# Minibinder design against an HPF/RaiA family protein

The target is a ribosome-associated protein of the HPF/RaiA family, from Bacteroidota. The site spans two helices and an adjoining strand and loops, mixing hydrophobic and charged side chains.

Target sequence: MNINIKSIHFKTDRGLEDFIDKKLQKVGKLHEGIMRGDVTLKLDNVDTPENKIAEIRLRIKGNDLLASKQSKTFEEATMLAIDALQKQLDKTKNKATSRKMKEIKNFDNTITPTDEE

Starting minibinder, 94 residues: SDEDEKKKVKRLLKEVKKLLKKLERYLKLYAKGKVSEDDATDVLSDVARAINRLEDRVDYVTPKEKKEAIKLLDRYSELVSIYFKILTAHQAAQ

Folding the sequences together gives this model.
């Protein structure tokens, strides 16, 4: 997966870009079809300390996924955005898998489906 | 139902508290080289997941619970900063 990291009007933290690259490459190994990850790090124009935005777009075959989080630090916003994307990716994969699992569960047992409704 | 979502808020607040205590322990061990970077990162991700699930339910959070959640988010922000300081120190040693 190709990863492009861009910061708007500031210099990024030394370890942050390596962390983002490592985490997104892991996501790309677990989820087929992700061709590109575009990361934008920017500041919101507000006076509060929660003004760091991490926006991550994953280009997938025919469908892009986007997460944007705002926090006190870019590191925190990045952690929250990556998790939100993993949840979106798991929903897409789990929707196909969950349909099969629901068919099996309805036949065999009473185990409830996934935990977040 | 709204009642199910309100119950989830209570469970998520307890979960975030527990995971933040675990994260604090893991960061101490990570700083000492006693747990791996991946082990510490997995706990960071567990907290992020619980926080995102709580944020998804903001409409079901009482004012008292919102005050508690703000304190927990401030603690998470502090621990994330500590993690990246440790990470930077480990990379500089390489």
């Amino acid at each position: 997966m190709n990863i492009n990291i861009k910061s708007i009007h500031f210099k990024t933290d030394r370890g942050l870009e390596d962390f983002i690259d490592k985490k997104l490459q892991k996501v790309g190994k677990l989820h087929e079809g992700i061709m590109r990850g575009d990361v934008t790090l920017k500041l919101d124009n507000v006076d509060t300390p929660e003004n760091k935005i991490a926006e991550i777009r994953l280009r997938i075959k025919g469908n892009d996924l986007l997460a944007s989080k705002q926090s006190k630090t870019f590191e925190e916003a990045t952690m929250l955005a990556i998790d939100a994307l993993q949840k979106q990716l798991d929903k897409t994969k789990n929707k196909a898998t969950s349909r099969k699992m629901k068919e099996i569960k309805n036949f065999d047992n009473t185990i409830t489906p996934t935990d977040e409704e | 139902s709204d009642e199910d979502e309100k119950k989830k808020v209570k469970r998520l607040l307890k979960e975030v508290k527990k995971l933040l205590k675990k994260l604090e322990r893991y960061l101490k061990l990570y700083a000492k080289g006693k747990v791996s970077e991946d082990d510490a990162t997995d706990v960071l991700s567990d907290v992020a997941r619980a926080i995102n699930r709580l944020e998804d339910r903001v409409d079901y959070v009482t004012p008292k619970e919102k005050k508690e959640a703000i304190k927990l988010l401030d603690r998470y922000s502090e621990l994330v900063s500590i993690y990246f300081k440790i990470l930077t120190a480990h990379q500089a040693a390489q």

All structures here are computed, as is every verdict on whether a swap strengthens, weakens or preserves binding; nothing is measured. Each round makes one swap in the best design so far and is compared with it.

Round 1. L73R replaces a leucine in binder helix 3 that only grazes target Glu76. The swap is expected to help greatly and is carried forward. Arg73 packs against Glu76, forms a salt bridge with it, and hydrogen-bonds to target Ser71 and the Gln70 backbone. The binder shifts, its Thr41 losing contact with target Phe19 and its Phe84 with target Leu16, but the new polar network apparently outweighs those losses.

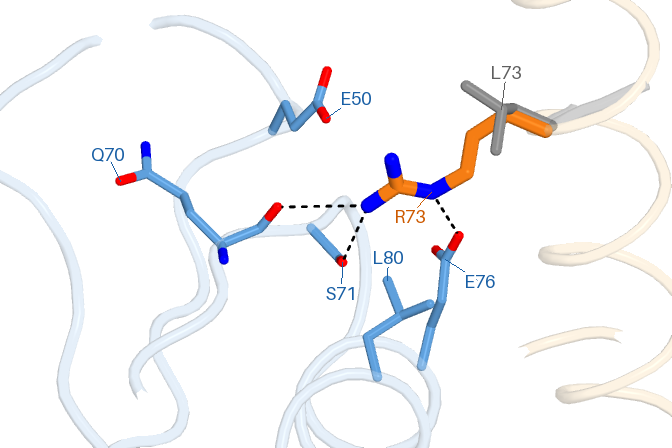
L73R, with the old side chain in gray, the new one in orange, and target residues including Gln70, Ser71 and Glu76 in blue. These views use one predicted model apiece and draw its polar contacts as dashes; the text counts only contacts that most of the models share.

Round 2. R73H exchanges that arginine, with its links to target Gln70, Ser71 and Glu76, for histidine. This is expected to hurt badly, so Arg73 stays. In a shifted pose, His73 makes just a hydrogen bond to Glu76. Shorter and mostly uncharged, it probably cannot engage the acid and the strand together.

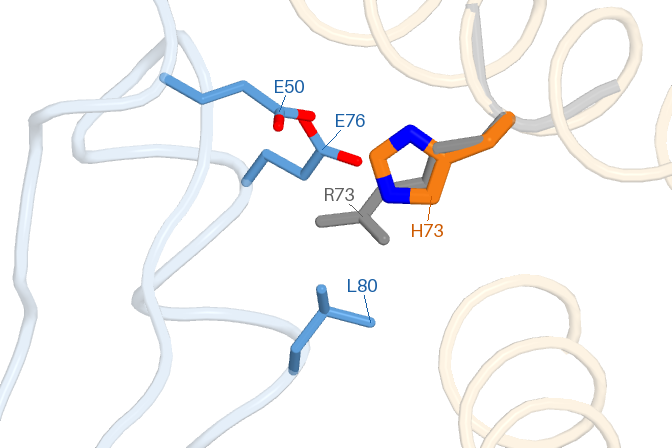
R73H beside target Glu50, Glu76 and Leu80.

Round 3. In binder helix 2, L44F enlarges a leucine lying at the edge of contact with target Met79. It is expected to hurt considerably. Phe44 does pack against Met79, but the binder moves, suggesting that the ring fits only at a cost to the surrounding interface.

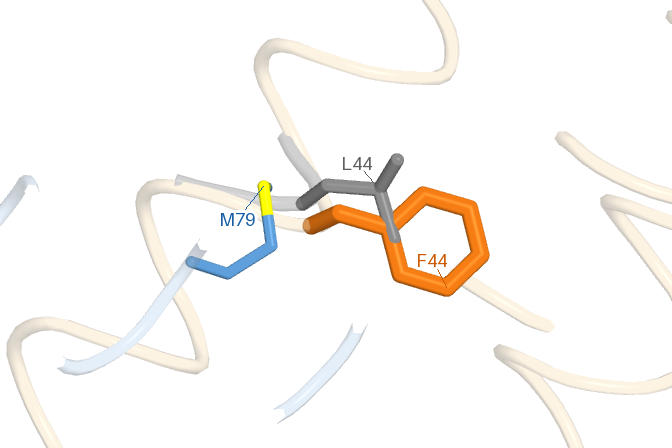
L44F next to target Met79.

Round 4. D39S removes a charge from a helix 2 position with no stable target contact. Binding is expected to stay about the same, and Asp39 is retained. Serine finds no partner either, which likely explains the indifference.

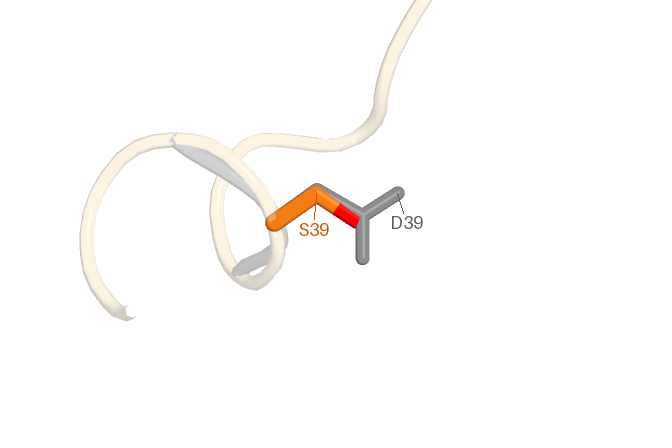
D39S, with no target residue near enough to show.

Round 5. F84N replaces a helix 3 ring that rests against target Phe19 and Glu75. The swap is expected to hurt. Asn84 still touches both and adds a hydrogen bond to Glu75, while a shift brings binder Thr41 against target Lys23. These gains seem a poor substitute for a broad hydrophobic surface beside Phe19.

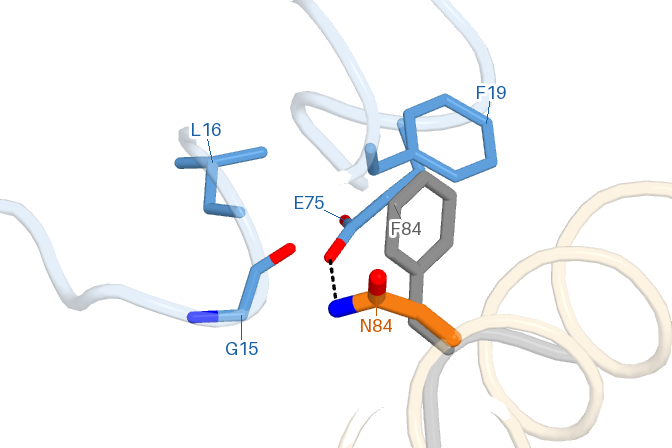
F84N among target Gly15, Leu16, Phe19 and Glu75.

Round 6. Binder Tyr26, in helix 1, has no lasting contact with the target, and Y26L makes it a leucine. Little change in binding is expected, so the tyrosine stays. Although the pose moves, Leu26 also remains clear of the interface.

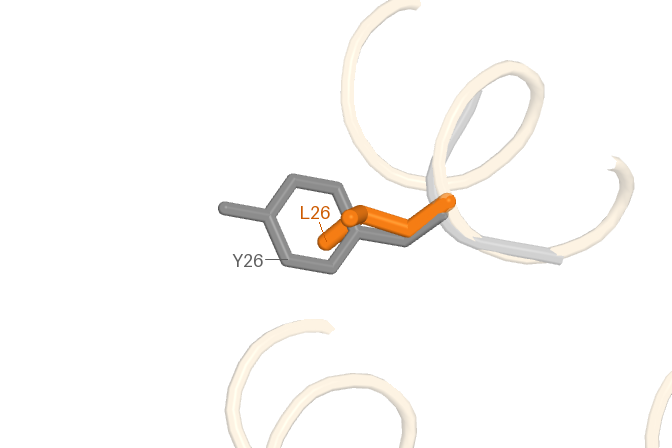
Y26L, with no target residue in close range.

Round 7. D56Q neutralizes a helix 2 aspartate that forms a salt bridge with target Lys87. This is expected to hurt. Gln56 still reaches the lysine through a hydrogen bond, so the lost charge attraction is the likely cost.

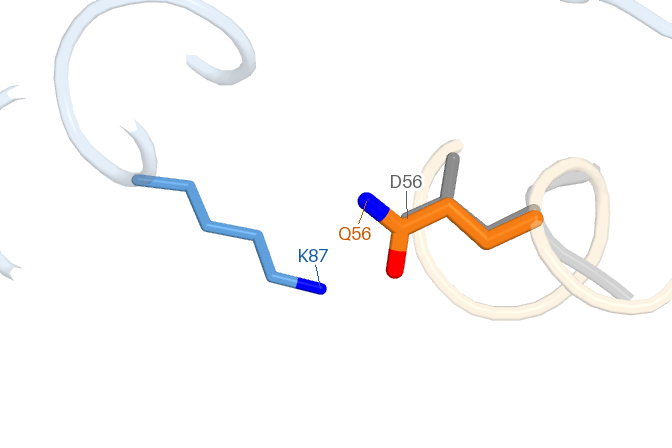
D56Q beside target Lys87.

Round 8. R49K substitutes lysine for a helix 2 arginine lying against target Asp83. The swap is expected to hurt sharply. Lys49 also lies against Asp83, in a shifted pose. Positive charge alone appears insufficient, and arginine's flat guanidinium group may fit this surface better.

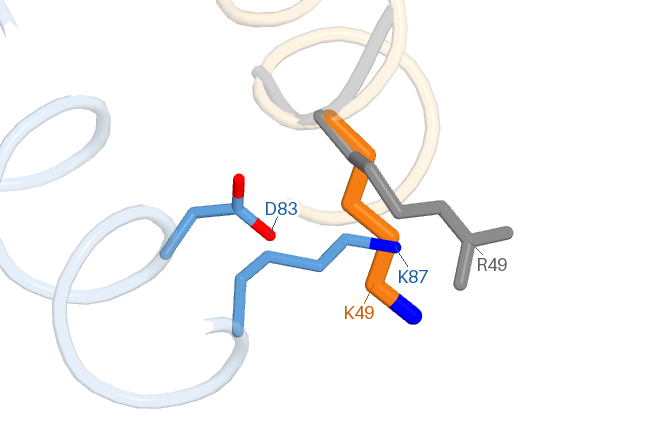
R49K with target Asp83 and Lys87.

Round 9. R25M alters a helix 1 arginine that has no regular partner on the target. Its expected effect is roughly neutral, and it is not kept. The binder moves, but Met25 gains no lasting contact.

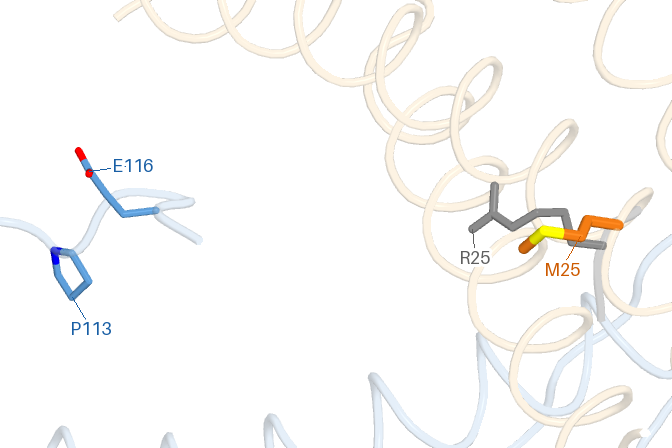
R25M with target Pro113 and Glu116.

Round 10. L29Q puts a polar residue in place of a helix 1 leucine that does not engage the target. Predicted binding holds about level, and Leu29 remains. The glutamine is equally uninvolved, presumably why it matters so little.

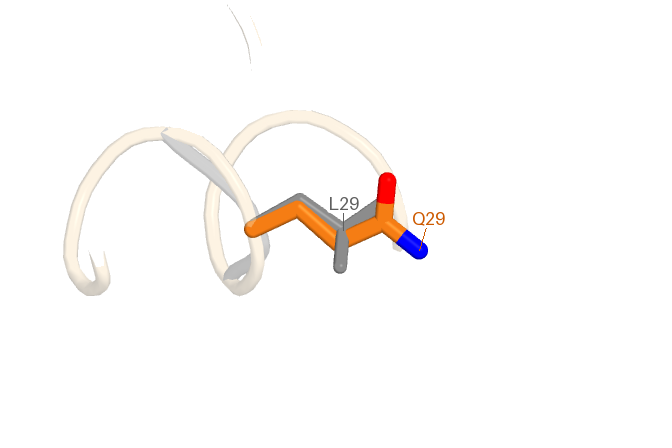
L29Q, with no target residue close by.

Round 11. R49A trims the binder arginine resting on target Asp83 to a methyl group. This is expected to hurt. The pose shifts and Ala49 scarcely reaches Asp83, again suggesting a particular fit for arginine. The contacts do not explain why alanine costs less than lysine.

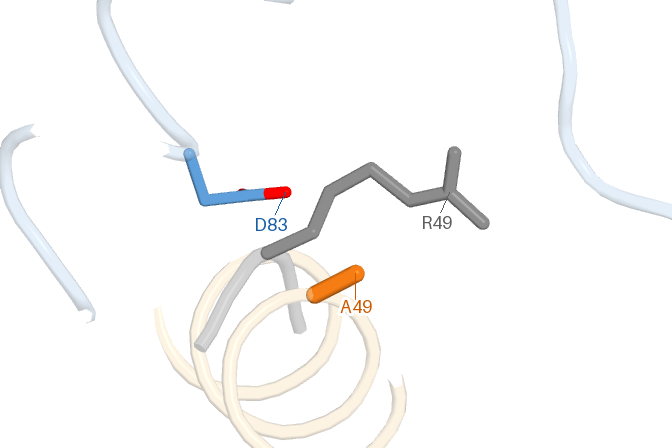
R49A next to target Asp83.

Round 12. K22N changes the binder's own Lys22, a helix 1 residue without a persistent target contact. It is expected neither to help nor to hurt appreciably, and is set aside. Asn22 likewise finds no partner, consistent with the other helix 1 swaps.

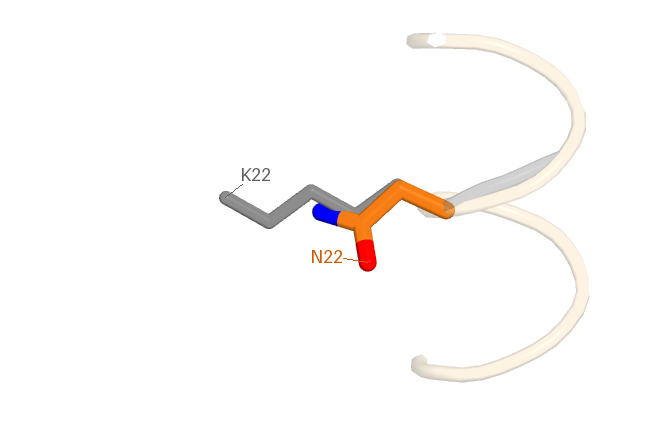
K22N on the binder, with no target residue near enough to draw.

Round 13. R53D reverses the charge of a helix 2 arginine that makes no stable target contact. The reversal is expected to help and joins L73R in the best design so far. The pose adjusts, and Asp53 forms a salt bridge with target Lys87. Attraction has probably replaced repulsion near that lysine, in keeping with round 7.

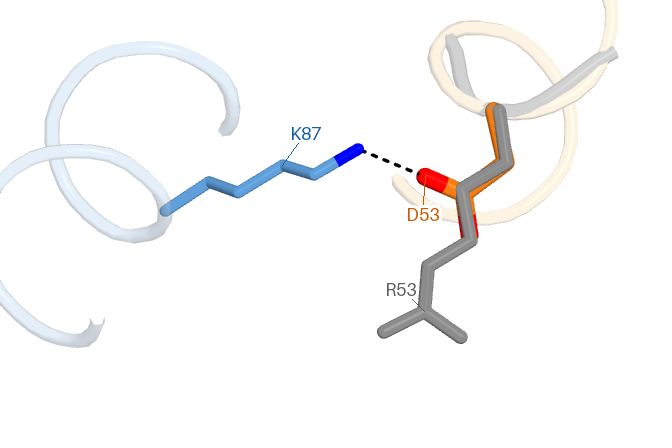
R53D beside target Lys87.

Round 14. S77H replaces a small helix 3 serine that hydrogen-bonds to target Glu76. It is expected to hurt severely. The variant cannot be placed reliably on the target, so its contacts are unknown. One possibility is that the ring is too bulky for the space.

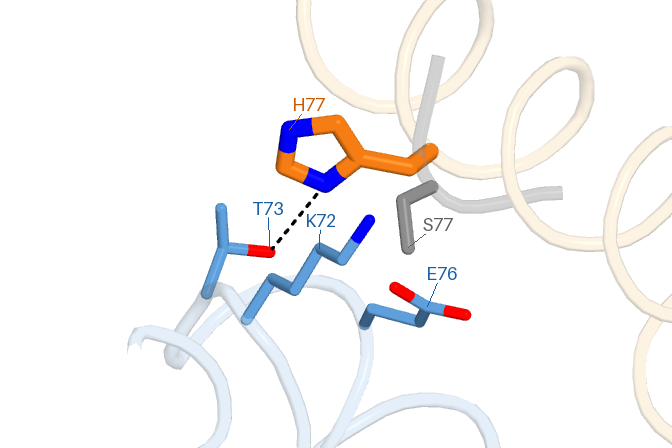
S77H with target Lys72, Thr73 and Glu76.

Round 15. R73F puts an aromatic ring where the binder's arginine ties together target Gln70, Ser71 and Glu76. This is expected to hurt greatly, and no dependable pose emerges. A phenyl group offers neither charge nor hydrogen bonds. Taken with leucine and histidine, it suggests that the position needs arginine's combination of reach, charge and donor groups.

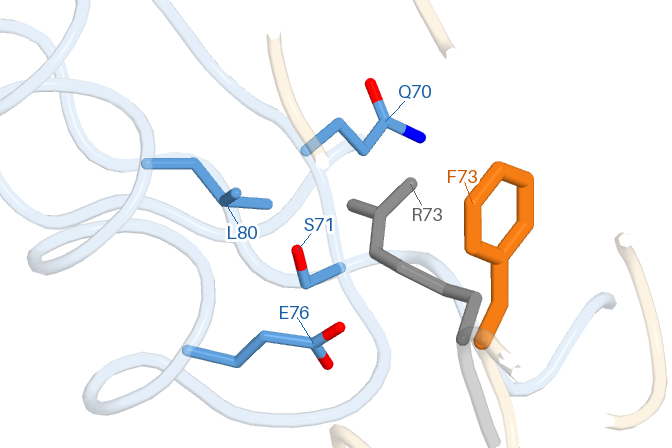
R73F overlaid on the earlier pose, with target Gln70, Ser71, Glu76 and Leu80.

Round 16. L87W enlarges a helix 3 leucine that has no consistent contact with the target. Expected to help substantially, the swap is carried forward. Trp87 lies against target Asp18, Phe19 and Lys22, probably covering surface that leucine cannot reach. Target Lys23 trades its hydrogen bond with binder Ser45 for a salt bridge with Glu37, plus packing and a hydrogen bond with Thr41. Binder Asn52 and Arg73 lose packing against target Leu80 and Glu76, respectively, but keep their polar links.

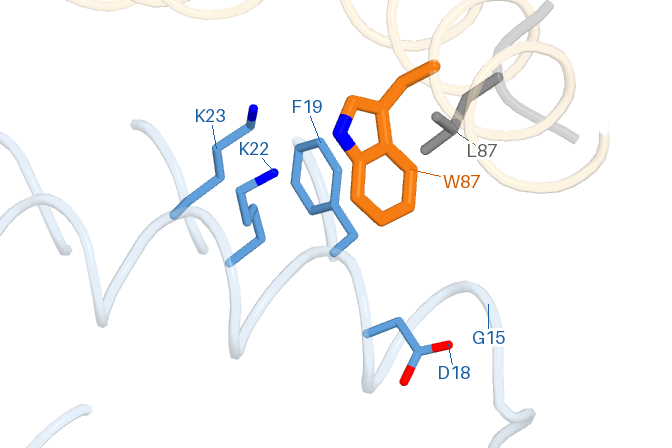
L87W among target Gly15, Asp18, Phe19, Lys22 and Lys23.

Round 17. N52Y replaces a helix 2 asparagine that hydrogen-bonds to target Lys69, Asp83 and the Leu80 backbone. The swap is expected to hurt badly. Tyr52 packs against target Lys69, Leu80 and Ala84 without those bonds. Binder Ser45 gains a hydrogen bond to Asp83, but binder Thr41 and Asp42 let go of target Lys23 and Lys26. Added bulk apparently cannot replace the amide's polar network.

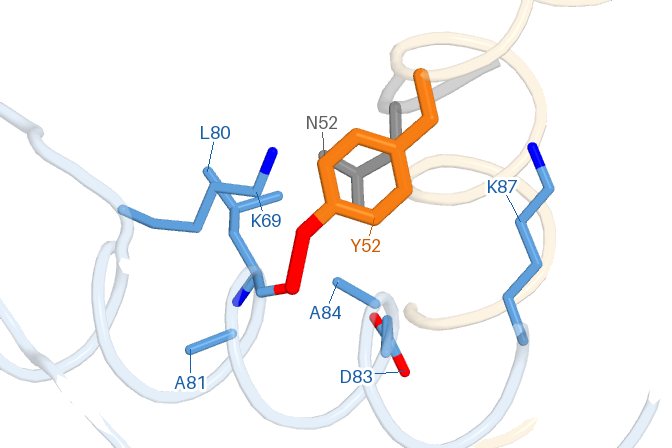
N52Y with target residues including Lys69, Leu80, Asp83 and Ala84.

Round 18. N52D turns the same amide, bonded to target Lys69, Leu80 and Asp83, into an acid of similar size. It too is expected to hurt greatly. Asp52 forms salt bridges with target Lys69 and Lys87, but the pose shifts: binder Ala48 and Ile51 lose their packing against target Leu80, as does Thr41 against target Lys23. As with tyrosine, the likely problem is losing a well-placed donor for Asp83 and the Leu80 backbone.

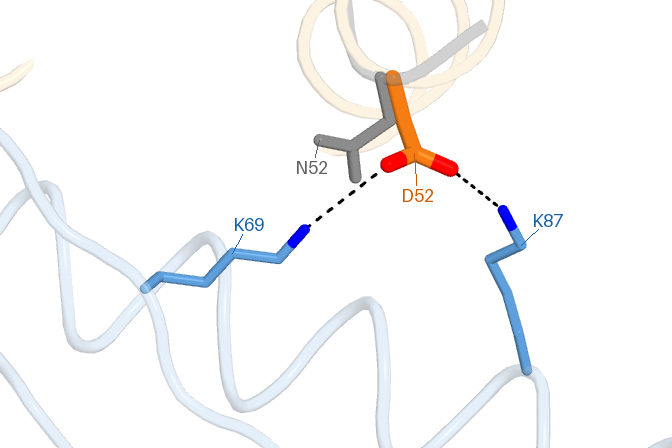
N52D with target Lys69 and Lys87.

The best design overall is L73R+R53D+L87W. It is predicted to bind far better than the start, and its interface is modelled with confidence.

Final sequence: SDEDEKKKVKRLLKEVKKLLKKLERYLKLYAKGKVSEDDATDVLSDVARAINDLEDRVDYVTPKEKKEAIKLRDRYSELVSIYFKIWTAHQAAQ

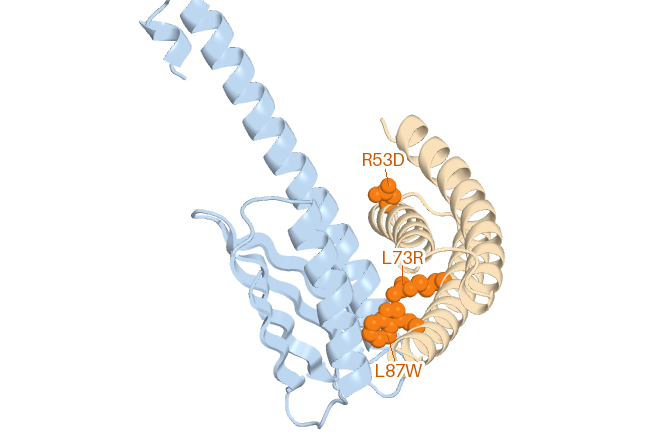
The whole final complex, with the target pale blue, the binder pale orange and the side chains of L73R+R53D+L87W as orange spheres.

The predictions favor a binder that meets this target through helices 2 and 3. On helix 3, they favor arginine at 73 to join target Glu76 to the neighboring strand, a small serine at 77 facing the same acid, and aromatic Phe84 and Trp87 around target Phe19. On helix 2, they favor asparagine at 52 to both donate and accept hydrogen bonds, arginine at 49 against target Asp83, and acids at 53 and 56 near target Lys87, although only Asp53 holds that salt bridge in the final model.

Swaps to avoid, on these predictions, are rings at binder positions 44, 52, 73 and 77, a small polar residue at 84, and the seemingly conservative R49K and N52D. Position 39 and the helix 1 positions 22, 25, 26 and 29 tolerate the swaps tried, with no expected gain in binding.